A Nanobody against a Gammaproteobacterial RNA-Binding Protein: Substitutions in the Binding Loops

A tryptophan near the C-terminal end of the target gives this site its character: a broad aromatic side chain on a strand, followed within a few residues by two adjacent glycines, which offer backbone but no side chain. Close by, a helix and the loop after it supply a leucine and two aspartates, so that greasy, bare and acidic surfaces lie side by side. The target is an RNA-binding protein from Gammaproteobacteria, and the sequence shown may be only one of its domains. The binder is a nanobody, a single antibody domain that usually recognizes its partner through three loops, CDR1, CDR2 and CDR3.

Target sequence: MKRHHLKIKPDYLKAILDGDKTFEIRKNDRDFQVGDRVHLYDGERYLIIRIKYITDFAQQEGYVVFSFDWIHGGVL

Starting binder sequence: QVQLVESGGGLVQAEGSLRLSCLVSGDIGGFNLMGWYRQAPGKQREFVARISMTDSIKYADSVRGRFTISKDNSKKTLYLQMGSLQPEDTAVYYCRLEYSGDYWGQGTQVTVSS

Folding the sequences together gives this model.
Amino acid sequence: MKRHHLKIKPDYLKAILDGDKTFEIRKNDRDFQVGDRVHLYDGERYLIIRIKYITDFAQQEGYVVFSFDWIHGGVL
Amino acid sequence: QVQLVESGGGLVQAEGSLRLSCLVSGDIGGFNLMGWYRQAPGKQREFVARISMTDSIKYADSVRGRFTISKDNSKKTLYLQMGSLQPEDTAVYYCRLEYSGDYWGQGTQVTVSS
Repeated sequence: MKRHHLKIKPDYLKAILDGDKTFEIRKNDRDFQVGDRVHLYDGERYLIIRIKYITDFAQQEGYVVFSFDWIHGGVL
Repeated sequence: QVQLVESGGGLVQAEGSLRLSCLVSGDIGGFNLMGWYRQAPGKQREFVARISMTDSIKYADSVRGRFTISKDNSKKTLYLQMGSLQPEDTAVYYCRLEYSGDYWGQGTQVTVSS
């Protein structure tokens, strides 16, 4: 299991926290895999997620889309 | 360890009202998203309403204007006020919490007679 630290725009993190956005699209330069933890930070808030499902189907080359479960989040 | 317990279901006539409650037990010391889902016999579980830590609220189109989601943080309770109930609202209603994992209650039956 790997841990990844990613920046995210505040509006994108808000959409996740509100339940509107349940996925991430990222360049797979980190070898994202199911079960990996991702620490999303927008400069104020963070959310730790665990990758639940990942695919590159119909994505631009080198990109993946993944869904996730919440682990924990708050304000730094 | 987090547990969710729904209550307030029952039998009600069409156009009637019910209030569902979901008591959250355990420590939830971070961001969370809470909501209500329902499952009618022979159908897939469907979204009803949700409320976020930023008080953003969303309703399914089928219940907008008739149902109201709310929460009372001091009682650690999520509510669903259901008005103008119709037979198609008959279902088992589930409370859901996204926090540290994905938690579901056992469900409470709502039956709307006409």

Residues are numbered sequentially along each chain, not by an antibody scheme. Structures and outcomes alike are computed, inferred from a structure prediction model's view of each interface, and none is measured. Each step alters the best design so far, called the parent; a variant predicted to be better becomes the next parent, and any other is set aside. For the starting binder, the model finds no placement on the target that can be trusted.

The first step makes one substitution in CDR1 of the binder, L to Y at position 33. Predicted binding strength for the L33Y variant seems lower than for the parent, so the starting binder is kept. The change swaps an aliphatic side chain for a larger aromatic one with a hydroxyl. Neither version has a reliable placement, so the contacts cannot explain the result.

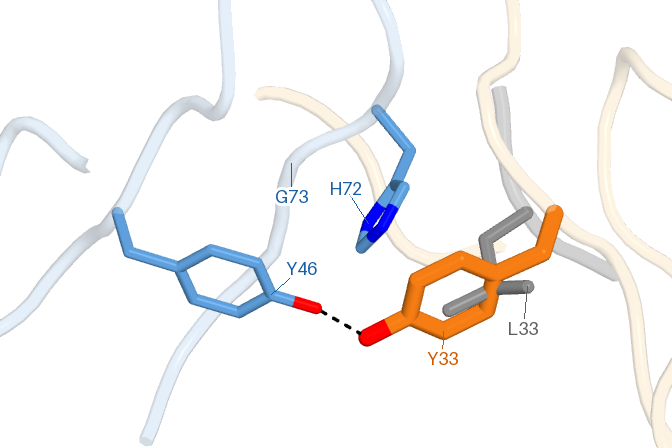
L33Y on the binder, with the old side chain in gray, the new one in orange and target residues Y46, H72 and G73 in blue; the old binder is laid onto the new pose. The close-ups each come from a single predicted structure, whose polar contacts are dashed; only those that persist from model to model count as bonds in the text.

The second step makes two substitutions in CDR1, G to N at position 30 and M to N at position 34. The complex formed by the target and the binder bearing G30N and M34N is likely looser than with the parent, which stays in place. Both changes introduce a polar amide, one where there was no side chain and one where there was a flexible hydrophobic one. The poses are again too uncertain to give a reason, and the pair cannot be separated.

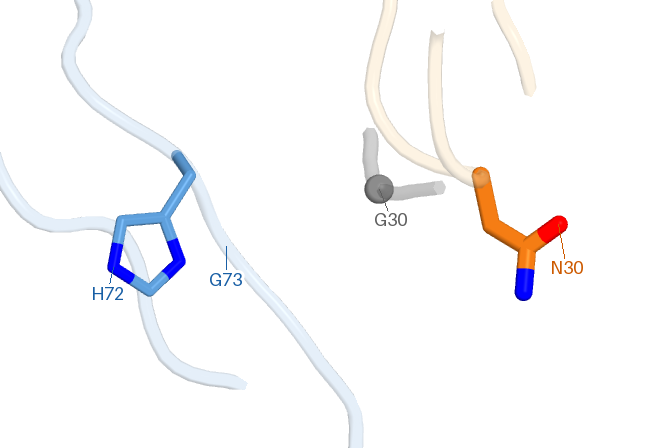
Close-up of G30N on the binder, with target residues H72 and G73.

The third step turns to CDR2, with S to Y at position 52. With S52Y in place, the target is predicted to be engaged worse than by the parent, and the serine is retained. A small hydroxyl-bearing side chain becomes a large aromatic one that still carries a hydroxyl. No dependable contacts are available on either side of the comparison, so the cause stays open.

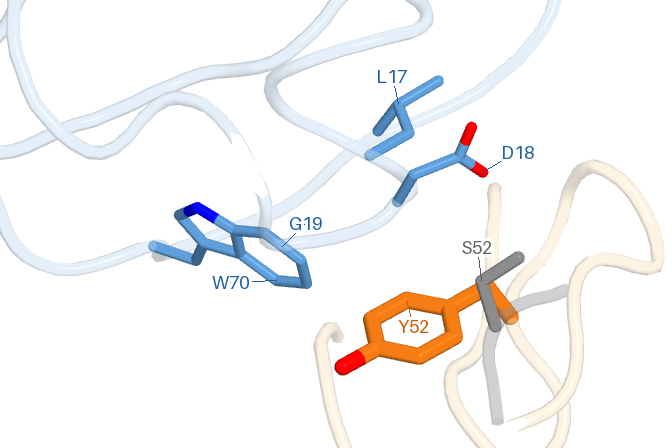
Close-up of S52Y on the binder, with target residues L17, D18, G19 and W70.

The fourth step combines F to A at position 31 in CDR1 with S to N at position 56 in CDR2. In silico, the affinity of the F31A, S56N variant improves over the parent, and this double variant becomes the new parent. It also brings contacts that can be read. The backbone of A31 hydrogen-bonds to the backbone of the target's G73, and the residue rests against that glycine; N56 lies against the target's D18. A small residue at 31 may allow a closer approach to the glycine, but the two changes arrive together and neither can be given the credit.

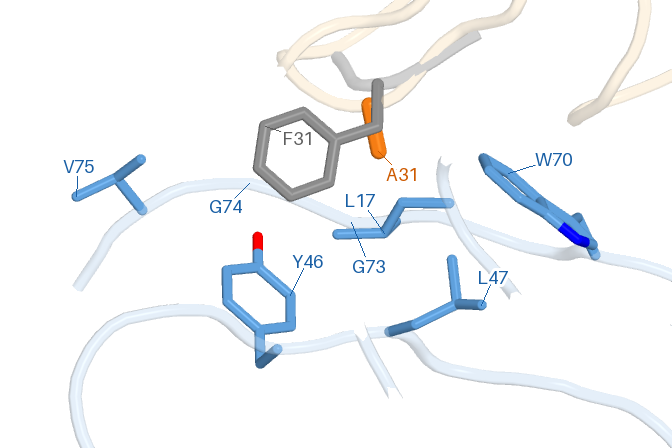
Close-up of F31A on the binder, with target residues L17, Y46, L47, W70, G73, G74 and V75.

The fifth step returns to position 52 in CDR2, now S to M. The binder is changed by S52M, and what follows for binding is, by prediction, severe impairment; the parent is unchanged. In the parent, S52 hydrogen-bonds to the target's D18 and sits against it. With methionine, the trusted placement disappears. A likely reason is that methionine is bulkier and has no hydroxyl to offer the aspartate.

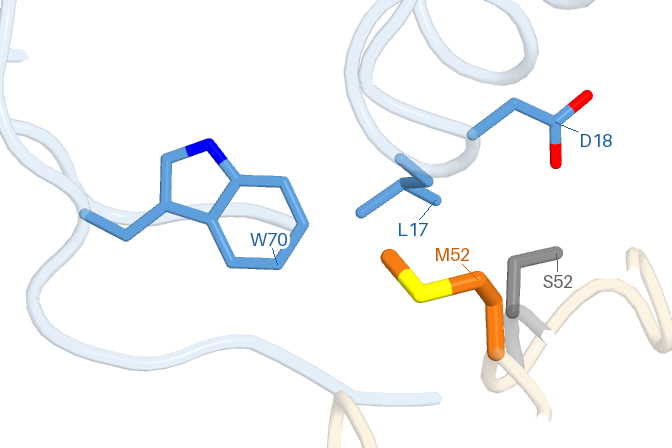
Close-up of S52M on the binder, with target residues L17, D18 and W70.

The sixth step repeats L to Y at position 33 in CDR1, this time on the improved parent. Once L33Y is made, the binder is predicted to grip the target far more loosely than the parent does, and L33 is kept. The leucine rests against the target's D18, whereas the tyrosine variant has no reliable pose. The larger aromatic side chain perhaps does not fit the space that leucine fills.

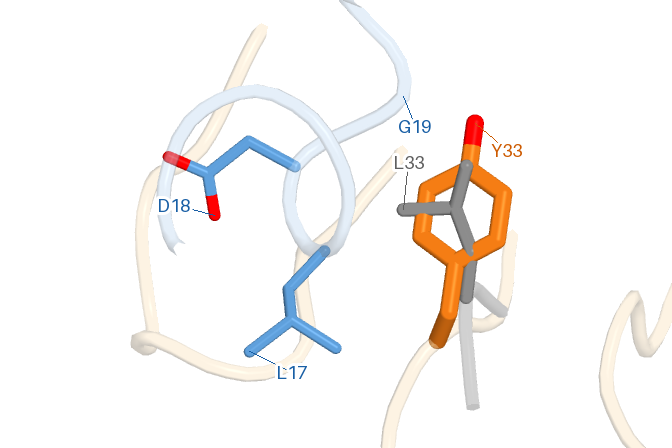
L33Y on the binder, with the variant laid onto the earlier design's pose and target residues L17, D18 and G19 shown.

The seventh step moves to CDR3, with Y to I at position 99. Predicted binding strength for the Y99I variant seems level with that of the parent, which is retained. Y99 only grazes the target's W70, and isoleucine does no more. Elsewhere, the side chain of the binder's R50 gains a hydrogen bond to the backbone of the target's G19, while the binder's M53 loses its contact with the target's G74. The level result probably reflects how little either side chain contributes at 99.

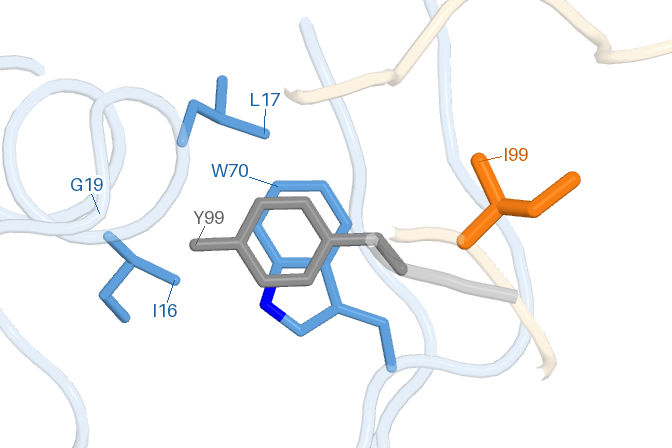
Close-up of Y99I on the binder, with target residues I16, L17, G19 and W70.

The eighth step makes the substitution K to N at position 58, at the far end of CDR2. The complex formed by the target and the binder bearing K58N is likely looser than with the parent, so the lysine remains. K58 forms a salt bridge with the target's D20; N58 has no lasting contact with the target. The binder's Y99 now leans on the target's H72, apparently without making up the difference. Asparagine is shorter and uncharged, so the loss of charge pairing is the probable reason.

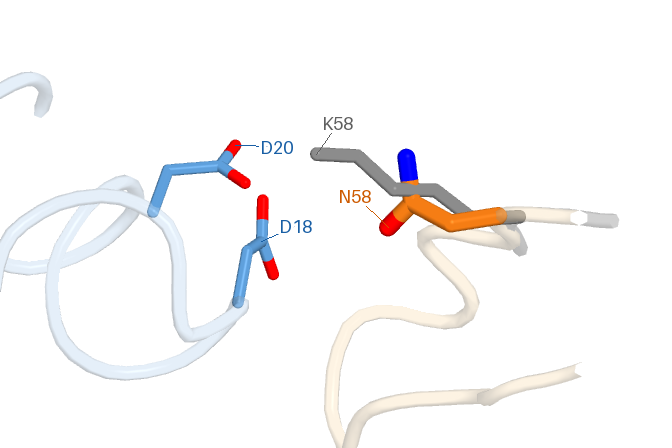
Close-up of K58N on the binder, with target residues D18 and D20.

The ninth step changes A to D at position 31 in CDR1. With A31D in place, the target is predicted to be engaged far worse than by the parent, and A31 stays. The alanine's backbone hydrogen bond to G73 and its contact with that glycine give way to a pose too uncertain to interpret. The aspartate is both larger and charged, and either property may be unwelcome where a small neutral residue had been resting.

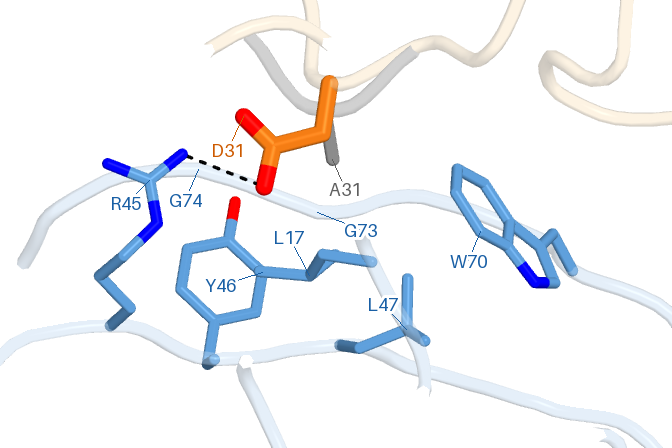
Close-up of A31D on the binder, with target residues L17, R45, Y46, L47, W70, G73 and G74.

The tenth step revisits position 99 in CDR3, with Y to K. In silico, the Y99K variant's affinity improves over the parent, and K99 is carried forward. Where the tyrosine only skirted the target's W70, the lysine lies firmly against it. Lysine has a long chain with a positive charge, and both can interact favorably with an aromatic ring, which may account for the gain; isoleucine offers neither the length nor the charge.

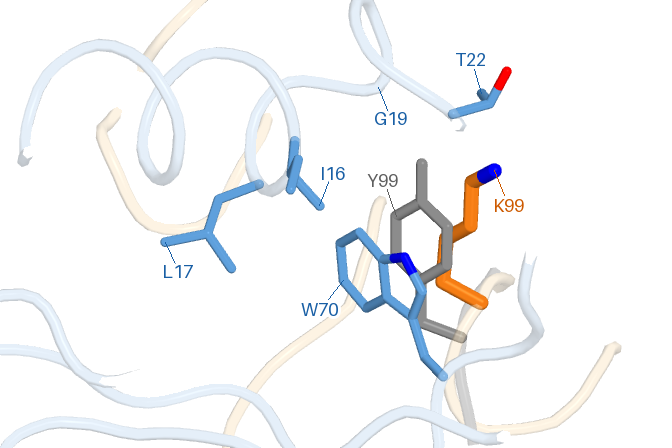
Close-up of Y99K on the binder, with target residues I16, L17, G19, T22 and W70.

The eleventh step pairs N to K at position 32 in CDR1 with R to K at position 50, beside CDR2. The binder is changed by N32K and R50K, and what follows for binding is, by prediction, severe impairment; the parent is kept. N32 makes only marginal contact with W70, while R50 forms a salt bridge with the target's D20. Neither replacement has a dependable placement. Lysine keeps the positive charge at 50, so loss of charge there cannot be the explanation, and the pair does not show which change does the harm.

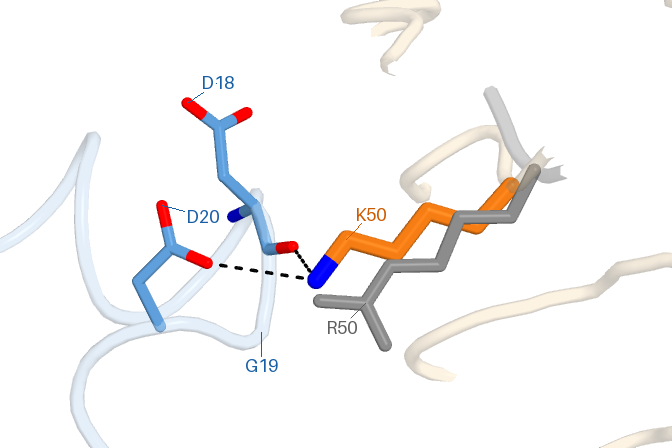
Close-up of R50K on the binder, with target residues D18, G19 and D20.

The twelfth step makes M to R at position 34 in CDR1. Once M34R is made, the binder is predicted to grip the target more tightly than the parent does, and the arginine is carried forward. Neither the methionine nor the arginine has a lasting contact with the target. The contacts therefore do not explain the gain, and an indirect effect within the binder is only a possibility.

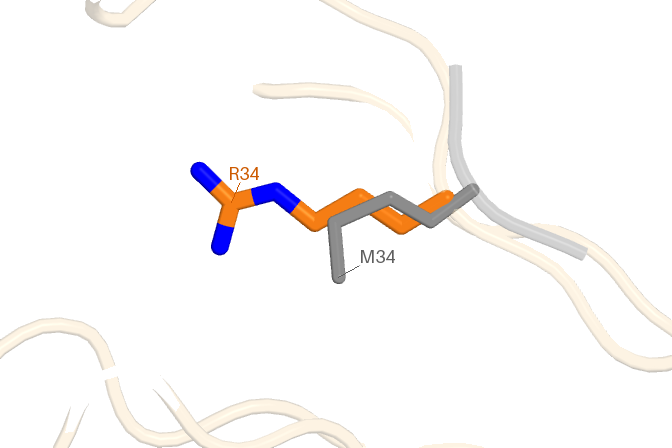
Close-up of M34R on the binder, where no target residue is close enough to be drawn.

The thirteenth step joins G to Q at position 30 in CDR1 with S to A at position 100 in CDR3. Predicted binding strength for the G30Q, S100A variant seems higher than for the parent, and both substitutions are carried forward. The backbone hydrogen bond from position 30 to G73 is present before and after, and the glutamine also rests against the target's G74. At position 100, serine and alanine alike stay at the fringe of W70, I71 and H72. The added contact from Q30 may help, but the shared result cannot be assigned to it alone.

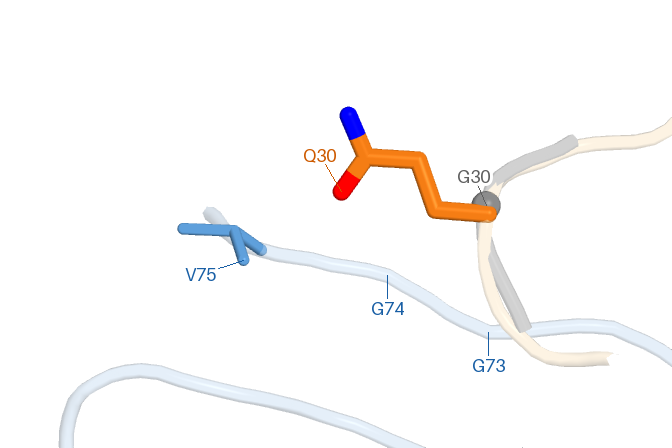
Close-up of G30Q on the binder, with target residues G73, G74 and V75.

The fourteenth step puts a phenylalanine back at position 31 in CDR1, as A to F. The complex formed by the target and the binder bearing A31F is likely looser than with the parent, which keeps its alanine. F31 reaches more of the target, lying against L17, G73 and G74, and the binder's R50 gains a salt bridge with D20. Yet the backbone hydrogen bonds to G73 from positions 30 and 31 are both lost, as are the contacts of M53 with G74 and T54 with L17. The bulk of the phenylalanine probably displaces more than it adds.

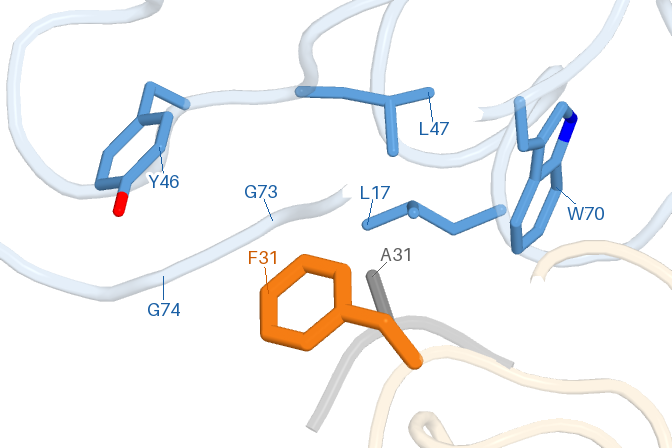
Close-up of A31F on the binder, with target residues L17, Y46, L47, W70, G73 and G74.

The fifteenth step changes Q to Y at position 30 in CDR1. With Q30Y in place, the target is predicted to be engaged worse than by the parent, so the glutamine remains. Q30 combines a backbone hydrogen bond to G73 with a contact on G74; Y30 merely brushes G73. The stiffer, bulkier aromatic side chain may be harder to accommodate beside the glycines.

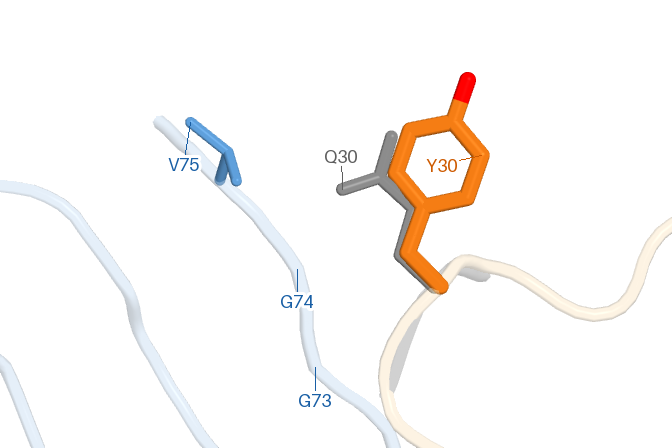
Close-up of Q30Y on the binder, with target residues G73, G74 and V75.

The sixteenth step combines N to R at position 32 in CDR1 with S to F at position 52 in CDR2. In silico, the N32R, S52F variant's affinity declines sharply relative to the parent, which is retained. N32 has only a glancing contact with W70, but S52 still holds its hydrogen bond to D18, and the variant has no trustworthy pose. Phenylalanine is large and cannot hydrogen-bond through its side chain, so its presence may well hurt, though the share due to N32R is unknown.

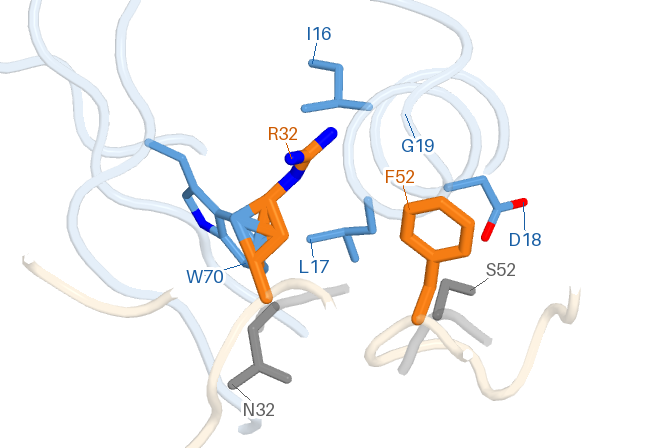
Close-up of S52F and N32R on the binder, with target residues I16, L17, D18, G19 and W70.

The seventeenth step makes two CDR2-side substitutions, R to N at position 50 and M to I at position 53. The binder is changed by R50N and M53I, and what follows for binding is, by prediction, no net effect; the parent stands. R50, by now only at the margin of D18 and G19, is replaced by an asparagine with no lasting contact. M53 lies against L17, R45 and G74, whereas I53 keeps only L17. In return, the binder's K58 side chain hydrogen-bonds to the backbone of D18, and A100 settles against W70. These gains perhaps offset the losses.

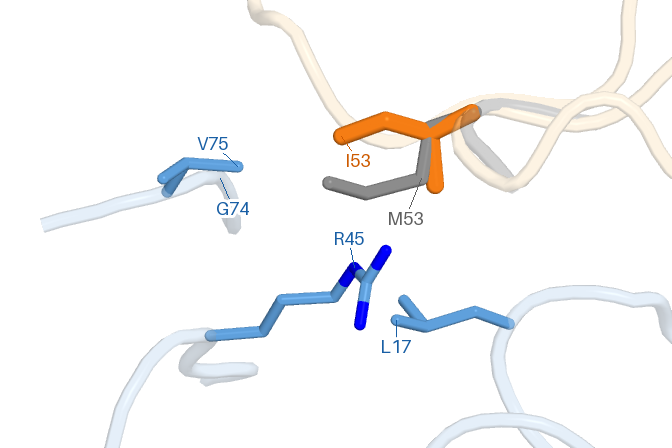
Close-up of M53I on the binder, with target residues L17, R45, G74 and V75.

The best design overall is therefore the variant from the thirteenth step. It carries G30Q, F31A, M34R, S56N, Y99K and S100A, and its predicted binding is far better than that of the starting binder, with an interface the model places confidently.

Best binder sequence: QVQLVESGGGLVQAEGSLRLSCLVSGDIGQANLRGWYRQAPGKQREFVARISMTDNIKYADSVRGRFTISKDNSKKTLYLQMGSLQPEDTAVYYCRLEKAGDYWGQGTQVTVSS

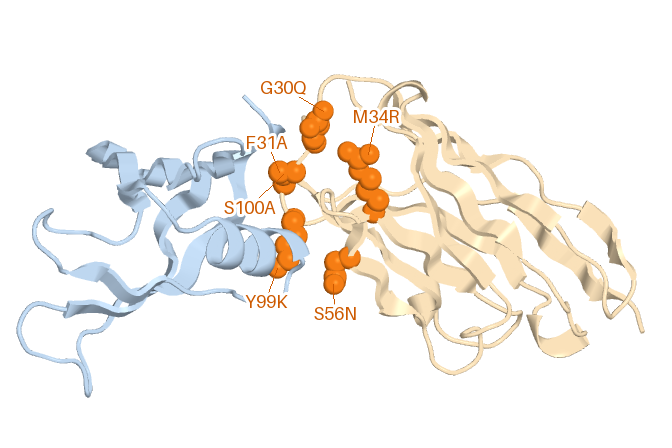
The whole complex, with the target in pale blue, the binder in pale orange and the side chains that differ from the starting binder as orange spheres.

What this target wants from a binder, as far as the predictions go, is close contact at the glycines, well-matched polar groups at the acidic patch and a long cationic side chain on the tryptophan. At the glycines, they favor a small, neutral residue at position 31: alanine outdoes both aspartate and phenylalanine when each is tried alone in its place. Beside it, glutamine at 30 is preferred to tyrosine, although its advantage over the original glycine is seen only together with S100A.

Around D18 and D20, the predictions favor serine at 52, small and able to hydrogen-bond; every larger replacement scores worse in prediction, although phenylalanine is tried only alongside N32R. Leucine at 33 is preferred to tyrosine on both parents tested. Lysine at 58 supplies a positive charge for D20, and neutral asparagine is a poor substitute. N56 also touches D18, but its benefit is never separated from that of F31A. T54, never varied, rests against K14 and L17 and hydrogen-bonds to D18, which is a reason to leave it alone.

Over W70, lysine at 99 is favored above tyrosine, with isoleucine no better than tyrosine. M53 covers L17, R45 and G74, yet isoleucine appears tolerable there when R50N accompanies it. Arginine at 34 is favored for reasons the contacts do not reveal. Positions 32 and 50 call for caution, since they change only in company: added positive charge at 32 appears in two poor combinations, but its own effect is unresolved.

The things to avoid, then, are bulk at 31 and 52, negative charge facing the glycines at 31, and loss of the positive charge at 58. More contact is not always better: F31 touches more of the target than A31 does, and is still predicted to bind less well.